# A nanobody on the helical face of a phosphatase

A glutamine stands out from a helix of our target, a protein-tyrosine-phosphatase from Micrococcales, and our starting nanobody gathers around it with all three CDR loops and part of its framework. The structures we discuss are computed rather than measured, so every effect on binding is a prediction.

Here is the target: MHTFSILTVCSGNICRSPLAEQLLRVGLASWPQIQLASAGTIGLTGQGMPAQAADLSRHFGGDPSAHVAQELTEQHVQSANLVFAMSREHRRAIVELVPRAIRYTFTIREFARLVADLTDDDLDEAAALPIDDLVGRLSTLIGLAASQRGAVAPLVSADDDDVVDPYRRSDEVYVESAQQLVPAINAVTALFHRAATVQPK

And here is the starting binder: QVQLQESGGGLVQAGGSLRLSCAASAALRNFASVGWYRQAPGKERAAAAAAFSNGGTIAADSVKGRFTISRDNAKNTVYLQMNSLKPEDTAVYYCAAFPVSNPENMYWGQGTQVTVSS

Modelled complex:
Amino acid sequence: MHTFSILTVCSGNICRSPLAEQLLRVGLASWPQIQLASAGTIGLTGQGMPAQAADLSRHFGGDPSAHVAQELTEQHVQSANLVFAMSREHRRAIVELVPRAIRYTFTIREFARLVADLTDDDLDEAAALPIDDLVGRLSTLIGLAASQRGAVAPLVSADDDDVVDPYRRSDEVYVESAQQLVPAINAVTALFHRAATVQPK
Amino acid sequence: QVQLQESGGGLVQAGGSLRLSCAASAALRNFASVGWYRQAPGKERAAAAAAFSNGGTIAADSVKGRFTISRDNAKNTVYLQMNSLKPEDTAVYYCAAFPVSNPENMYWGQGTQVTVSS
């Protein structure tokens, strides 16, 4: 094995989810066991990224050139260890497709919010695993994030867990979308780095 | 509670320059991104530029090449250098700081008016 699979999901699979996939790939490049994919709930199958989305990816070190949009399938969800939805609507669609996926599906902003205040003491389960058991260590993060749903204060606005859809909208909406998405990606990659490297117990 | 305080707005002729400042009451490293939004008369507030903790910056195409966002972590201050200003840049400019966690911790300044006369 042993791979840890992350799936990112939006509507068309041309703007938000491929950007997230590519930037996660950049941030997690140290570990080839981590595999990234993306799909869309109403995927524009066969299409590449619009120029603005591709430019954002390149700006942050991603490679948009190979991306081909695909429609989300039950198999995509079932095969993933962790699913990041770009919005609450996408999360709902994923869970409606595969009800068991509620256990490992988050909006990416929800995930970032849930883990924001975690310290190395909170990573005891990962630390209890050998440092070369990367998949095991990363798998502990799913349960840890889910456990924070009861501990972290509710949002003032539910929309604050969404990444705005920039497709066919102005450049300002693309900037807003990146400002929402990029920090969440950085939070995920920082947590994964910590879990991968925390000292064994 | 974090406070963001903008300064540097005002009236300027088309083609001119302004530098906006946003002083934060907390360390900038506590925020995953900081940015500048603007609200022109009769329009919704829209993102103009953002800077990220990893050093990256982005800007809307309407201001790219003319506006430069930067930050000084030692002074906890974010800057927006605006060059080659156009009448359509007339707006209230808001500083925004976005933590990774985004409930009521998202912070906005009170805004500073920029007016570009032709």
């Amino acid at each position: 094995m042993h791979t840890f699979s992350i799936l990112t999901v939006c509507s068309g699979n041309i703007c938000r989810s491929p950007l997230a996939e590519q930037l996660l790939r950049v941030g997690l490049a140290s570990w080839p066991q981590i595999q990234l994919a993306s799909a869309g709930t109403i995927g524009l199958t066969g299409q590449g990224m619009p120029a603005q989305a591709a430019d954002l990816s390149r700006h942050f070190g991603g490679d948009p050139s190979a991306h081909v949009a695909q429609e989300l399938t039950e198999q995509h969800v079932q095969s993933a260890n962790l699913v990041f939805a770009m919005s609450r609507e996408h999360r709902r669609a994923i869970v409606e497709l595969v009800p068991r996926a509620i256990r490992y599906t988050f909006t990416i902003r929800e995930f970032a919010r849930l883990v924001a205040d975690l310290t190395d003491d909170d990573l005891d389960e990962a630390a209890a695993l050998p440092i070369d058991d990367l998949v095991g260590r990363l798998s502990t993060l799913i349960g840890l994030a889910a456990s924070q749903r009861g501990a972290v204060a509710p949002l003032v606005s539910a929309d604050d867990d969404d990444v705005v859809d920039p497709y066919r909208r102005s450049d300002e909406v693309y900037v807003e979308s990146a400002q929402q998405l990029v920090p969440a990606i950085n939070a995920v990659t920082a947590l994964f780095h910590r879990a991968a490297t925390v000292q064994p117990k | 509670q974090v406070q963001l305080q903008e300064s540097g707005g005002g009236l300027v002729q088309a083609g001119g320059s302004l530098r906006l400042s946003c002083a934060a009451s907390a360390a900038l490293r506590n925020f995953a991104s900081v940015g500048w939004y603007r609200q022109a008369p009769g329009k919704e507030r829209a993102a103009a530029a953002a800077a990220f903790s990893n050093g990256g910056t982005i800007a809307a195409d309407s201001v790219k090449g003319r506006f430069t966002i930067s930050r000084d972590n030692a002074k906890n201050t974010v800057y927006l250098q605006m060059n080659s200003l156009k009448p359509e840049d007339t707006a209230v400019y808001y500083c925004a700081a976005f933590p990774v966690s985004n409930p009521e911790n998202m912070y906005w300044g009170q805004g500073t008016q920029v007016t570009v006369s032709s």

We number each chain sequentially, without an antibody scheme. That makes the glutamine Gln179. The binder's Tyr37 hydrogen bonds to it, while Ser33, Ala50, Phe52 and Phe98 surround it. To one side, the target's Leu56, His59, Phe60 and Val175 form a largely hydrophobic patch under CDR2. Elsewhere, CDR3 reaches toward the target's Arg113. Each variant is made from the best design so far and compared with it.

## The central helix and the hydrophobic patch

We begin with S33V, V100I and E104N together, and this variant's predicted binding falls far below the starting design's. Beforehand, the binder's Ser33 rests against the target's Gln179, Val100 grazes Ala116, and Glu104 meets Val156. Afterward, the binder cannot be placed reliably, so we have no new contacts to read and cannot single out an edit.

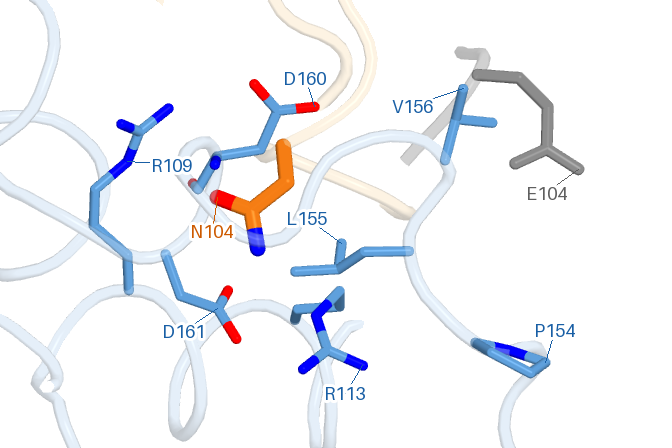
E104N is laid onto the earlier pose near the target's Arg113, Leu155 and Val156, with the old side chain gray, the new one orange and target residues blue. The close-ups each come from a single predicted structure, whose polar contacts are dashed; the text goes by what most predictions agree on, which may be fewer bonds.

The I58L variant is predicted to bind about as well as the starting design. In CDR2, Ile58 lies against the target's Leu56, His59, Phe60 and Val175, and leucine keeps all but Phe60. The patch seems to accept either shape of this hydrophobic side chain. We stay with the starting design.

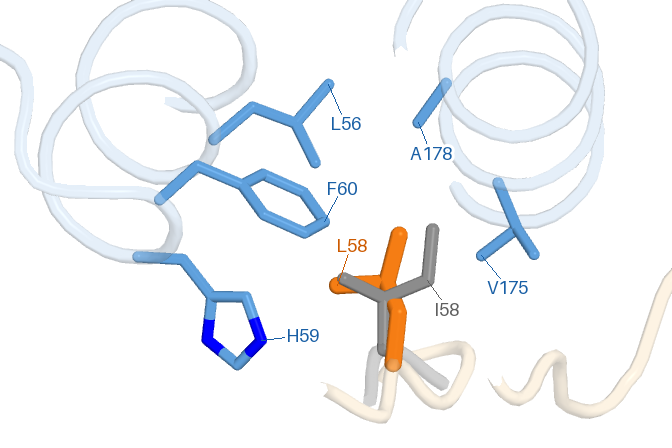
I58L is shown with the target's Leu56, His59, Phe60, Val175 and Ala178.

With F52Y, the modelled complex is likely far looser than with the starting design. Phe52, also in CDR2, nestles among the target's Phe60, Ala178, Gln179, Val182 and Pro183, whereas the tyrosine variant has no dependable pose. Tyrosine adds just a hydroxyl, so we might infer that this mostly nonpolar spot lacks room or a partner for it. Phenylalanine stays.

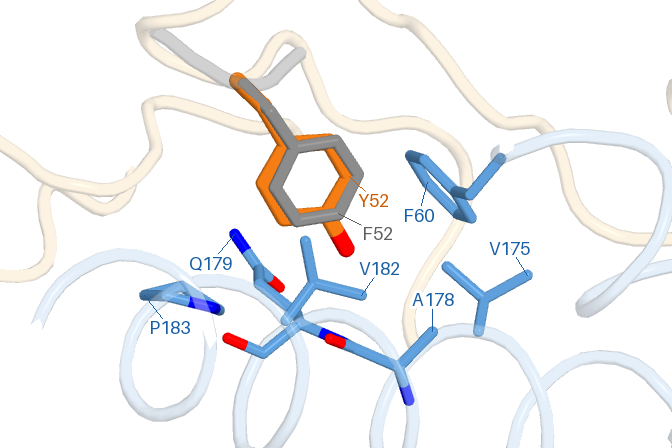
F52Y is laid onto the earlier pose among the target's Phe60, Ala178, Gln179, Val182 and Pro183.

The G56V variant's predicted binding outperforms the starting design's. Gly56 in CDR2 only brushes the target's Phe60, but valine sits against it. A small hydrophobic side chain probably covers aromatic surface that glycine leaves open. We carry G56V forward in the best design so far.

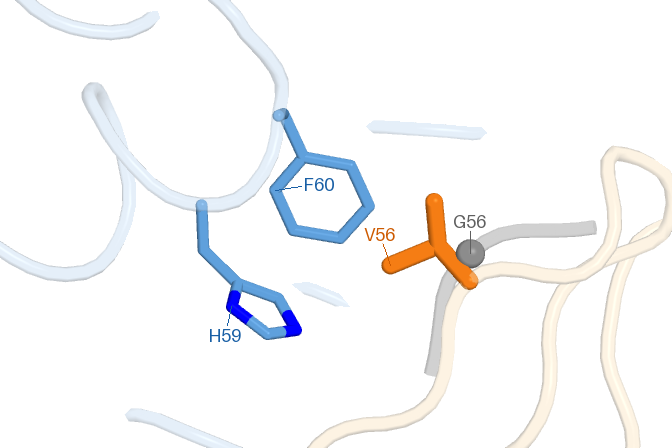
G56V is shown beside the target's His59 and Phe60.

## CDR3 and the rim of the site

The N102R variant is a stronger predicted binder than the best design so far. Asn102 in CDR3 has no consistent partner, while the longer arginine just reaches the target's Ala116 and Asp117. Attraction to that aspartate is a plausible reason, although the contact is light. Meanwhile, the binder's Tyr37 settles against Gln179, and its Phe52 leaves Pro183. We keep N102R.

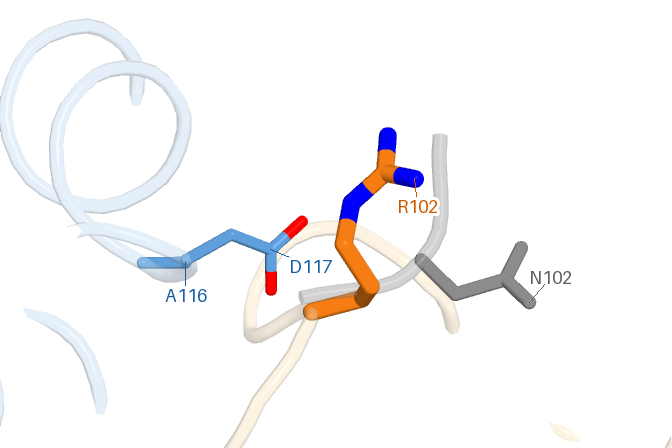
N102R is shown near the target's Ala116 and Asp117.

Next door, P103V gives a complex predicted to be looser than with the best design so far. The binder's Pro103 now rests on the target's Ala112 and Ala116, and valine meets Arg113 instead. The binder's Glu104 loses its own contact with Arg113, while its Asn105 gains a hydrogen bond to Asp160. Proline restricts the backbone and may hold this loop in a useful shape, so it remains.

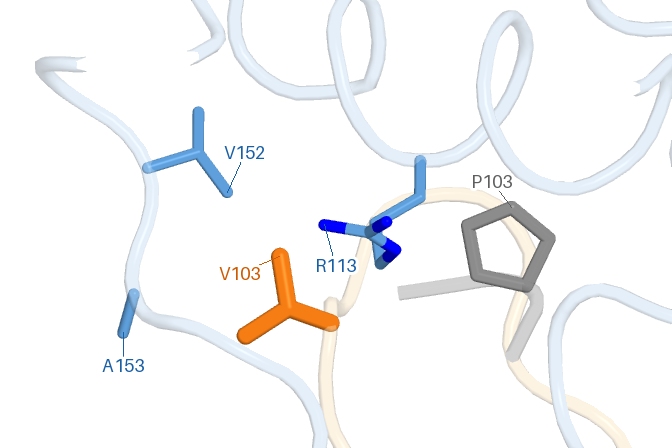
P103V is shown near the target's Arg113, Val152 and Ala153, with the old binder laid onto the new pose.

Combine F52L, I58S and E104D, and computed binding underperforms the best design so far by a wide margin. Before the edits, the binder's Phe52 and Ile58 cover the target from Leu56 and Phe60 across to Val182, and its Glu104 touches Arg113 and Leu155. After them, no trustworthy pose emerges. Losing hydrophobic bulk from CDR2 could explain this, but the edits are not separated, and we take none forward.

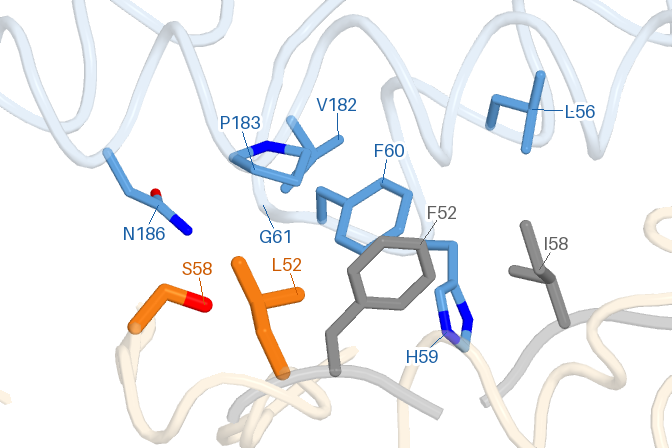
F52L and I58S are shown with the target's Leu56, His59, Phe60, Val182 and Pro183.

## CDR1 and the surrounding loops

The variant with A32E, S33N and I58L is predicted to be a stronger binder than the best design so far. In CDR1, Glu32 keeps alanine's contact with the target's Pro183 and adds a hydrogen bond to Asn186. Ser33 by now hydrogen bonds to Gln179; asparagine does too, while also bonding to that residue's backbone and lying against it. In CDR2, Leu58 adds the target's Phe60 to the contacts isoleucine makes at this stage.

Farther off, the binder's Arg102 forms a salt bridge with Asp117, and its Pro103 leaves Ala112. Since I58L alone makes little difference in the starting design, the CDR1 hydrogen bonds are a tempting explanation, but the gain belongs to the group. All three edits go forward.

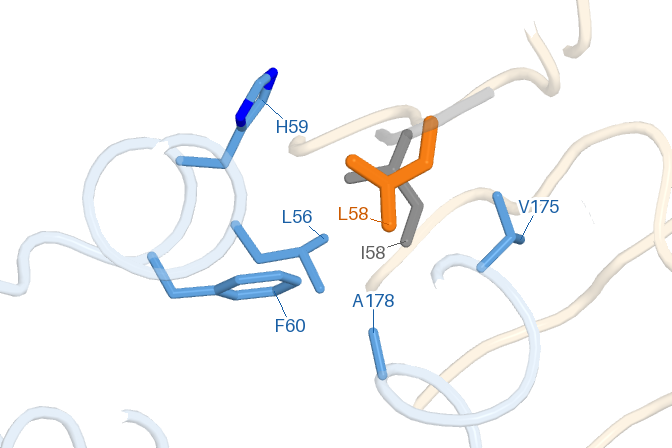
I58L is shown against the target's Leu56, His59, Phe60, Val175 and Ala178.

For the binder bearing M106Q, the modelled complex is likely much looser than with the best design so far. Neither methionine nor glutamine at this CDR3 position makes lasting contact with the target, so the contacts do not explain the result. Methionine may support the loop from within, and we retain it.

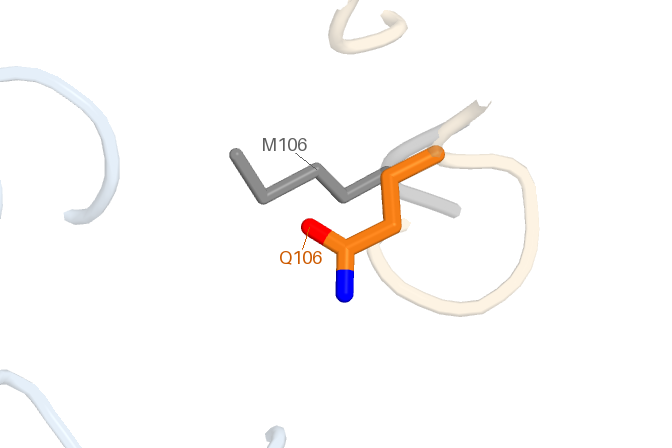
M106Q is shown with no target residue close enough to draw.

The R29S variant's predicted binding parallels that of the best design so far. This CDR1 position has no regular partner on the target as arginine or as serine, which fits the lack of effect. Arg29 stays.

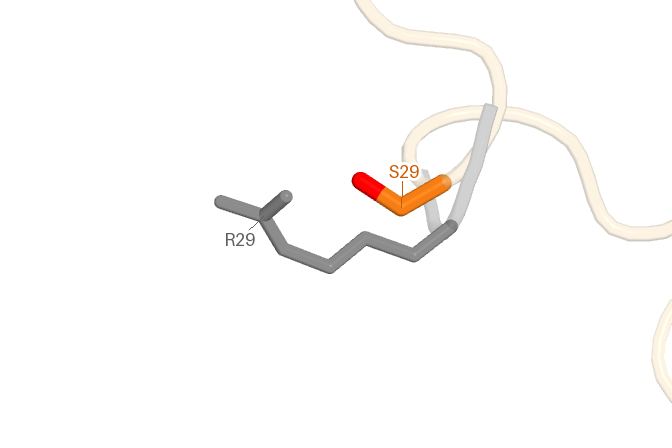
R29S is shown without target residues, as none lies near enough.

With N54P, S101M and E104D, we get a far weaker predicted binder than the best design so far. In CDR2, proline loses Asn54's faint contact with the target's Phe60. In CDR3, Met101 skims the target's Ala116 as serine does, and Asp104 meets Arg113 as glutamate does. Such small shifts hardly explain the loss. Proline might strain its loop, but we cannot isolate that, and all three edits are dropped.

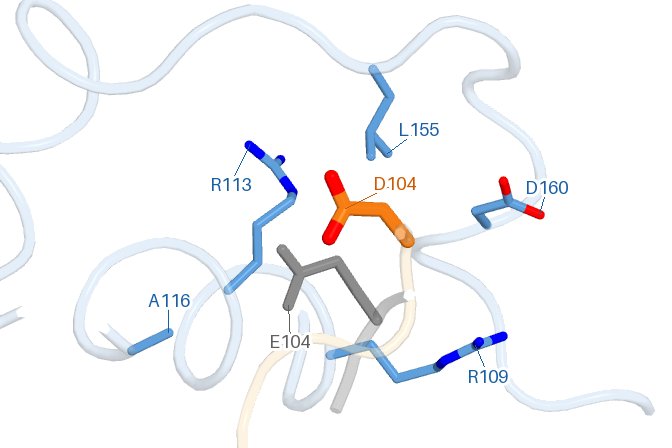
E104D is shown with the target's Arg109, Arg113, Ala116, Leu155 and Asp160.

## Around the target's Gln179, Pro183 and Phe60

Put N33V, F98I and R102N together, and the complex is expected to be far looser than with the best design so far. The binder's Val33 touches the target's Gln179 and Pro183 but loses asparagine's hydrogen bonds. In CDR3, Ile98 keeps Gln179 and Pro183 but misses Gln180, and Asn102 trades the salt bridge to Asp117 for a glancing contact with Ala116. The binder's Glu32 does gain packing against Asn186. Any of the losses could matter, and we keep none of these edits.

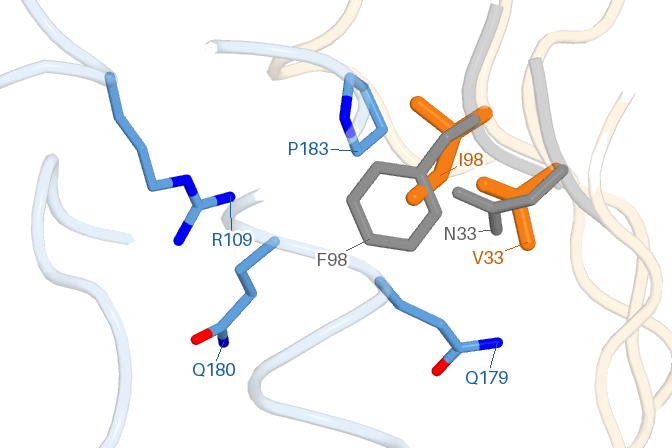
F98I and N33V are shown with the target's Arg109, Gln179, Gln180 and Pro183.

The E32L variant's computed binding greatly underperforms that of the best design so far. Leucine still leans on the target's Pro183, but it cannot make glutamate's hydrogen bond to Asn186. Because this edit comes alone, we have good grounds to suspect that the polar tip matters. Glu32 stays.

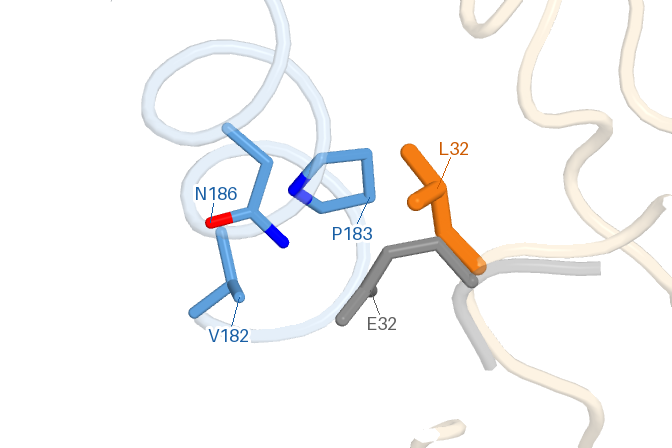
E32L is shown beside the target's Val182, Pro183 and Asn186.

The N105R variant is about the same as the best design so far in predicted binding. Neither side chain at this CDR3 position engages the target consistently, though the binder's Pro103 regains contact with Ala112. An added charge without a partner seems to offer little, and we keep Asn105.

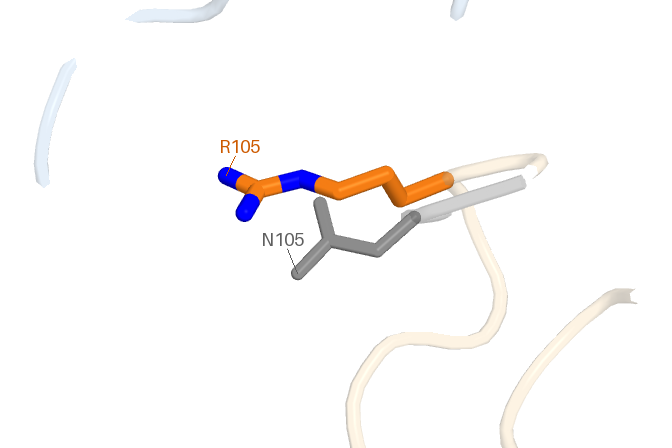
N105R is shown with no target residue within drawing distance.

With N33R, the modelled complex is likely far looser than with the best design so far. The binder's Asn33 fits against the target's Gln179 and hydrogen bonds to its side chain and backbone, while arginine leaves us without a reliable pose. Arginine can donate hydrogen bonds too, but its length or charge probably does not suit such close quarters. Asn33 remains.

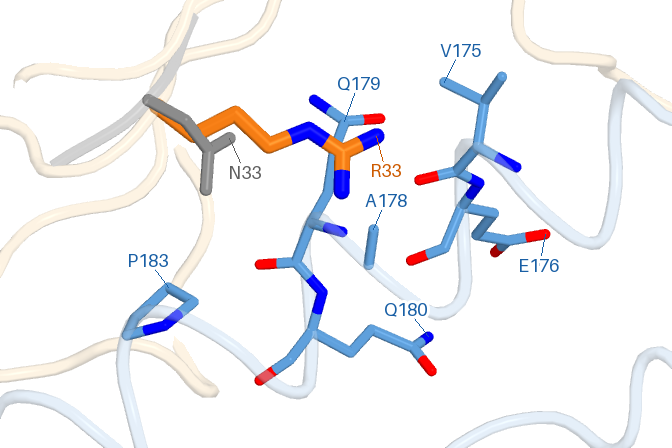
N33R is laid onto the earlier pose near the target's Glu176, Gln179, Gln180 and Pro183.

The V56N variant's predicted binding falls far short of the best design so far. Both side chains contact the target's His59 and Phe60, and asparagine adds a hydrogen bond to the backbone of His59. The binder's Thr57 also gains a backbone hydrogen bond with His59, while its Phe98 loses Gln180. Extra hydrogen bonds need not pay: a polar amide must shed water to sit here, and valine probably suits the aromatic surface better. We keep Val56.

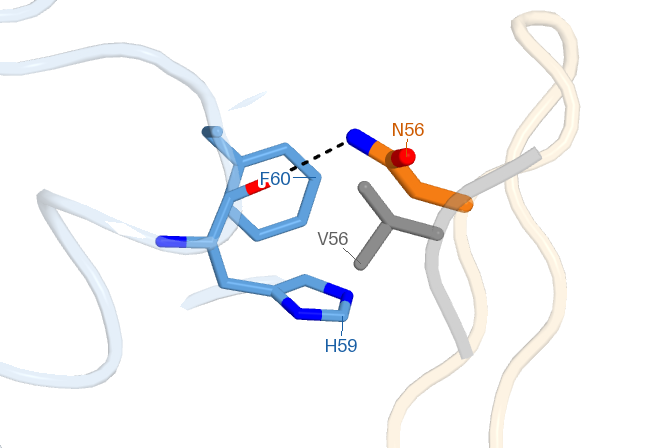
V56N is shown beside the target's His59 and Phe60.

The F98L variant is a much weaker predicted binder than the best design so far. The binder's Phe98 spans the target's Gln179, Gln180 and Pro183, but leucine reaches only Pro183. Added packing between the binder's Glu32 and Asn186 does not make up the difference. Isoleucine also misses Gln180 in the earlier combination, suggesting that it takes a broad ring to cover this stretch of helix. Phe98 stays.

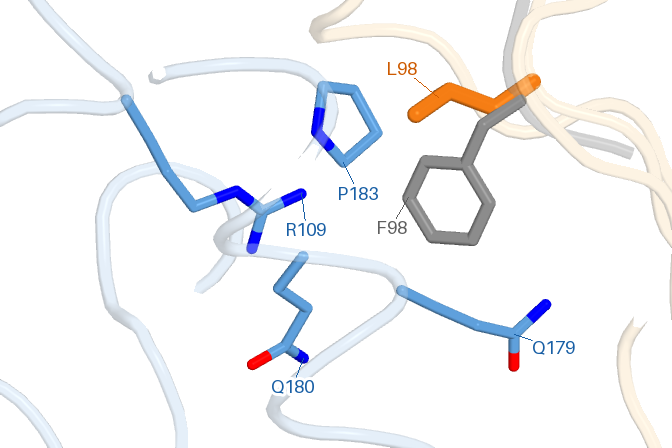
F98L is shown with the target's Arg109, Gln179, Gln180 and Pro183.

## The whole interface

The best design overall carries A32E, S33N, G56V, I58L and N102R. It is predicted to bind far better than the starting design, and its interface is modelled with confidence.

Here is its sequence: QVQLQESGGGLVQAGGSLRLSCAASAALRNFENVGWYRQAPGKERAAAAAAFSNGVTLAADSVKGRFTISRDNAKNTVYLQMNSLKPEDTAVYYCAAFPVSRPENMYWGQGTQVTVSS

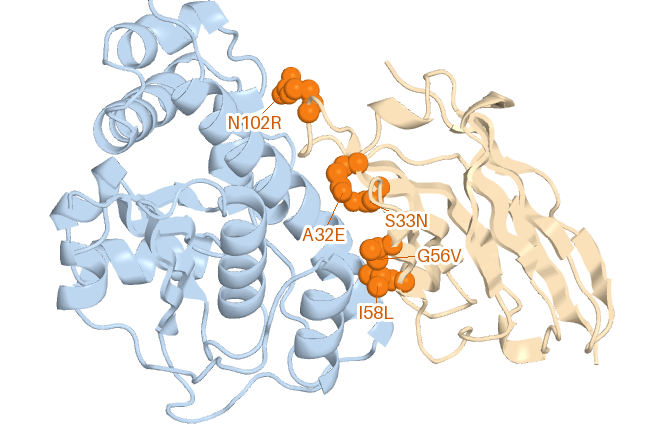
The final complex is shown with the target pale blue, the binder pale orange and the side chains that differ from the start as orange spheres.

So what does this target want? Along the central helix, the predictions favor a compact polar side chain at binder position 33, joining Tyr37 in hydrogen bonding to Gln179, and glutamate at 32 to reach Asn186. They favor phenylalanine at 52 and 98. Over the patch around the target's Phe60, they favor valine at binder position 56 and leucine or isoleucine at 58. In CDR3, they favor arginine at 102, facing the target's Asp117, with Pro103 and Met106 preserved, perhaps for loop shape.

The predictions argue against a hydroxyl on the ring at binder position 52, a smaller aliphatic residue at 98, a long charged one at 33, a hydrophobic one at 32, and a polar amide at 56 or 106. Above all, they favor polar groups that reach partners on the helix, with hydrophobic side chains covering the patch beside it.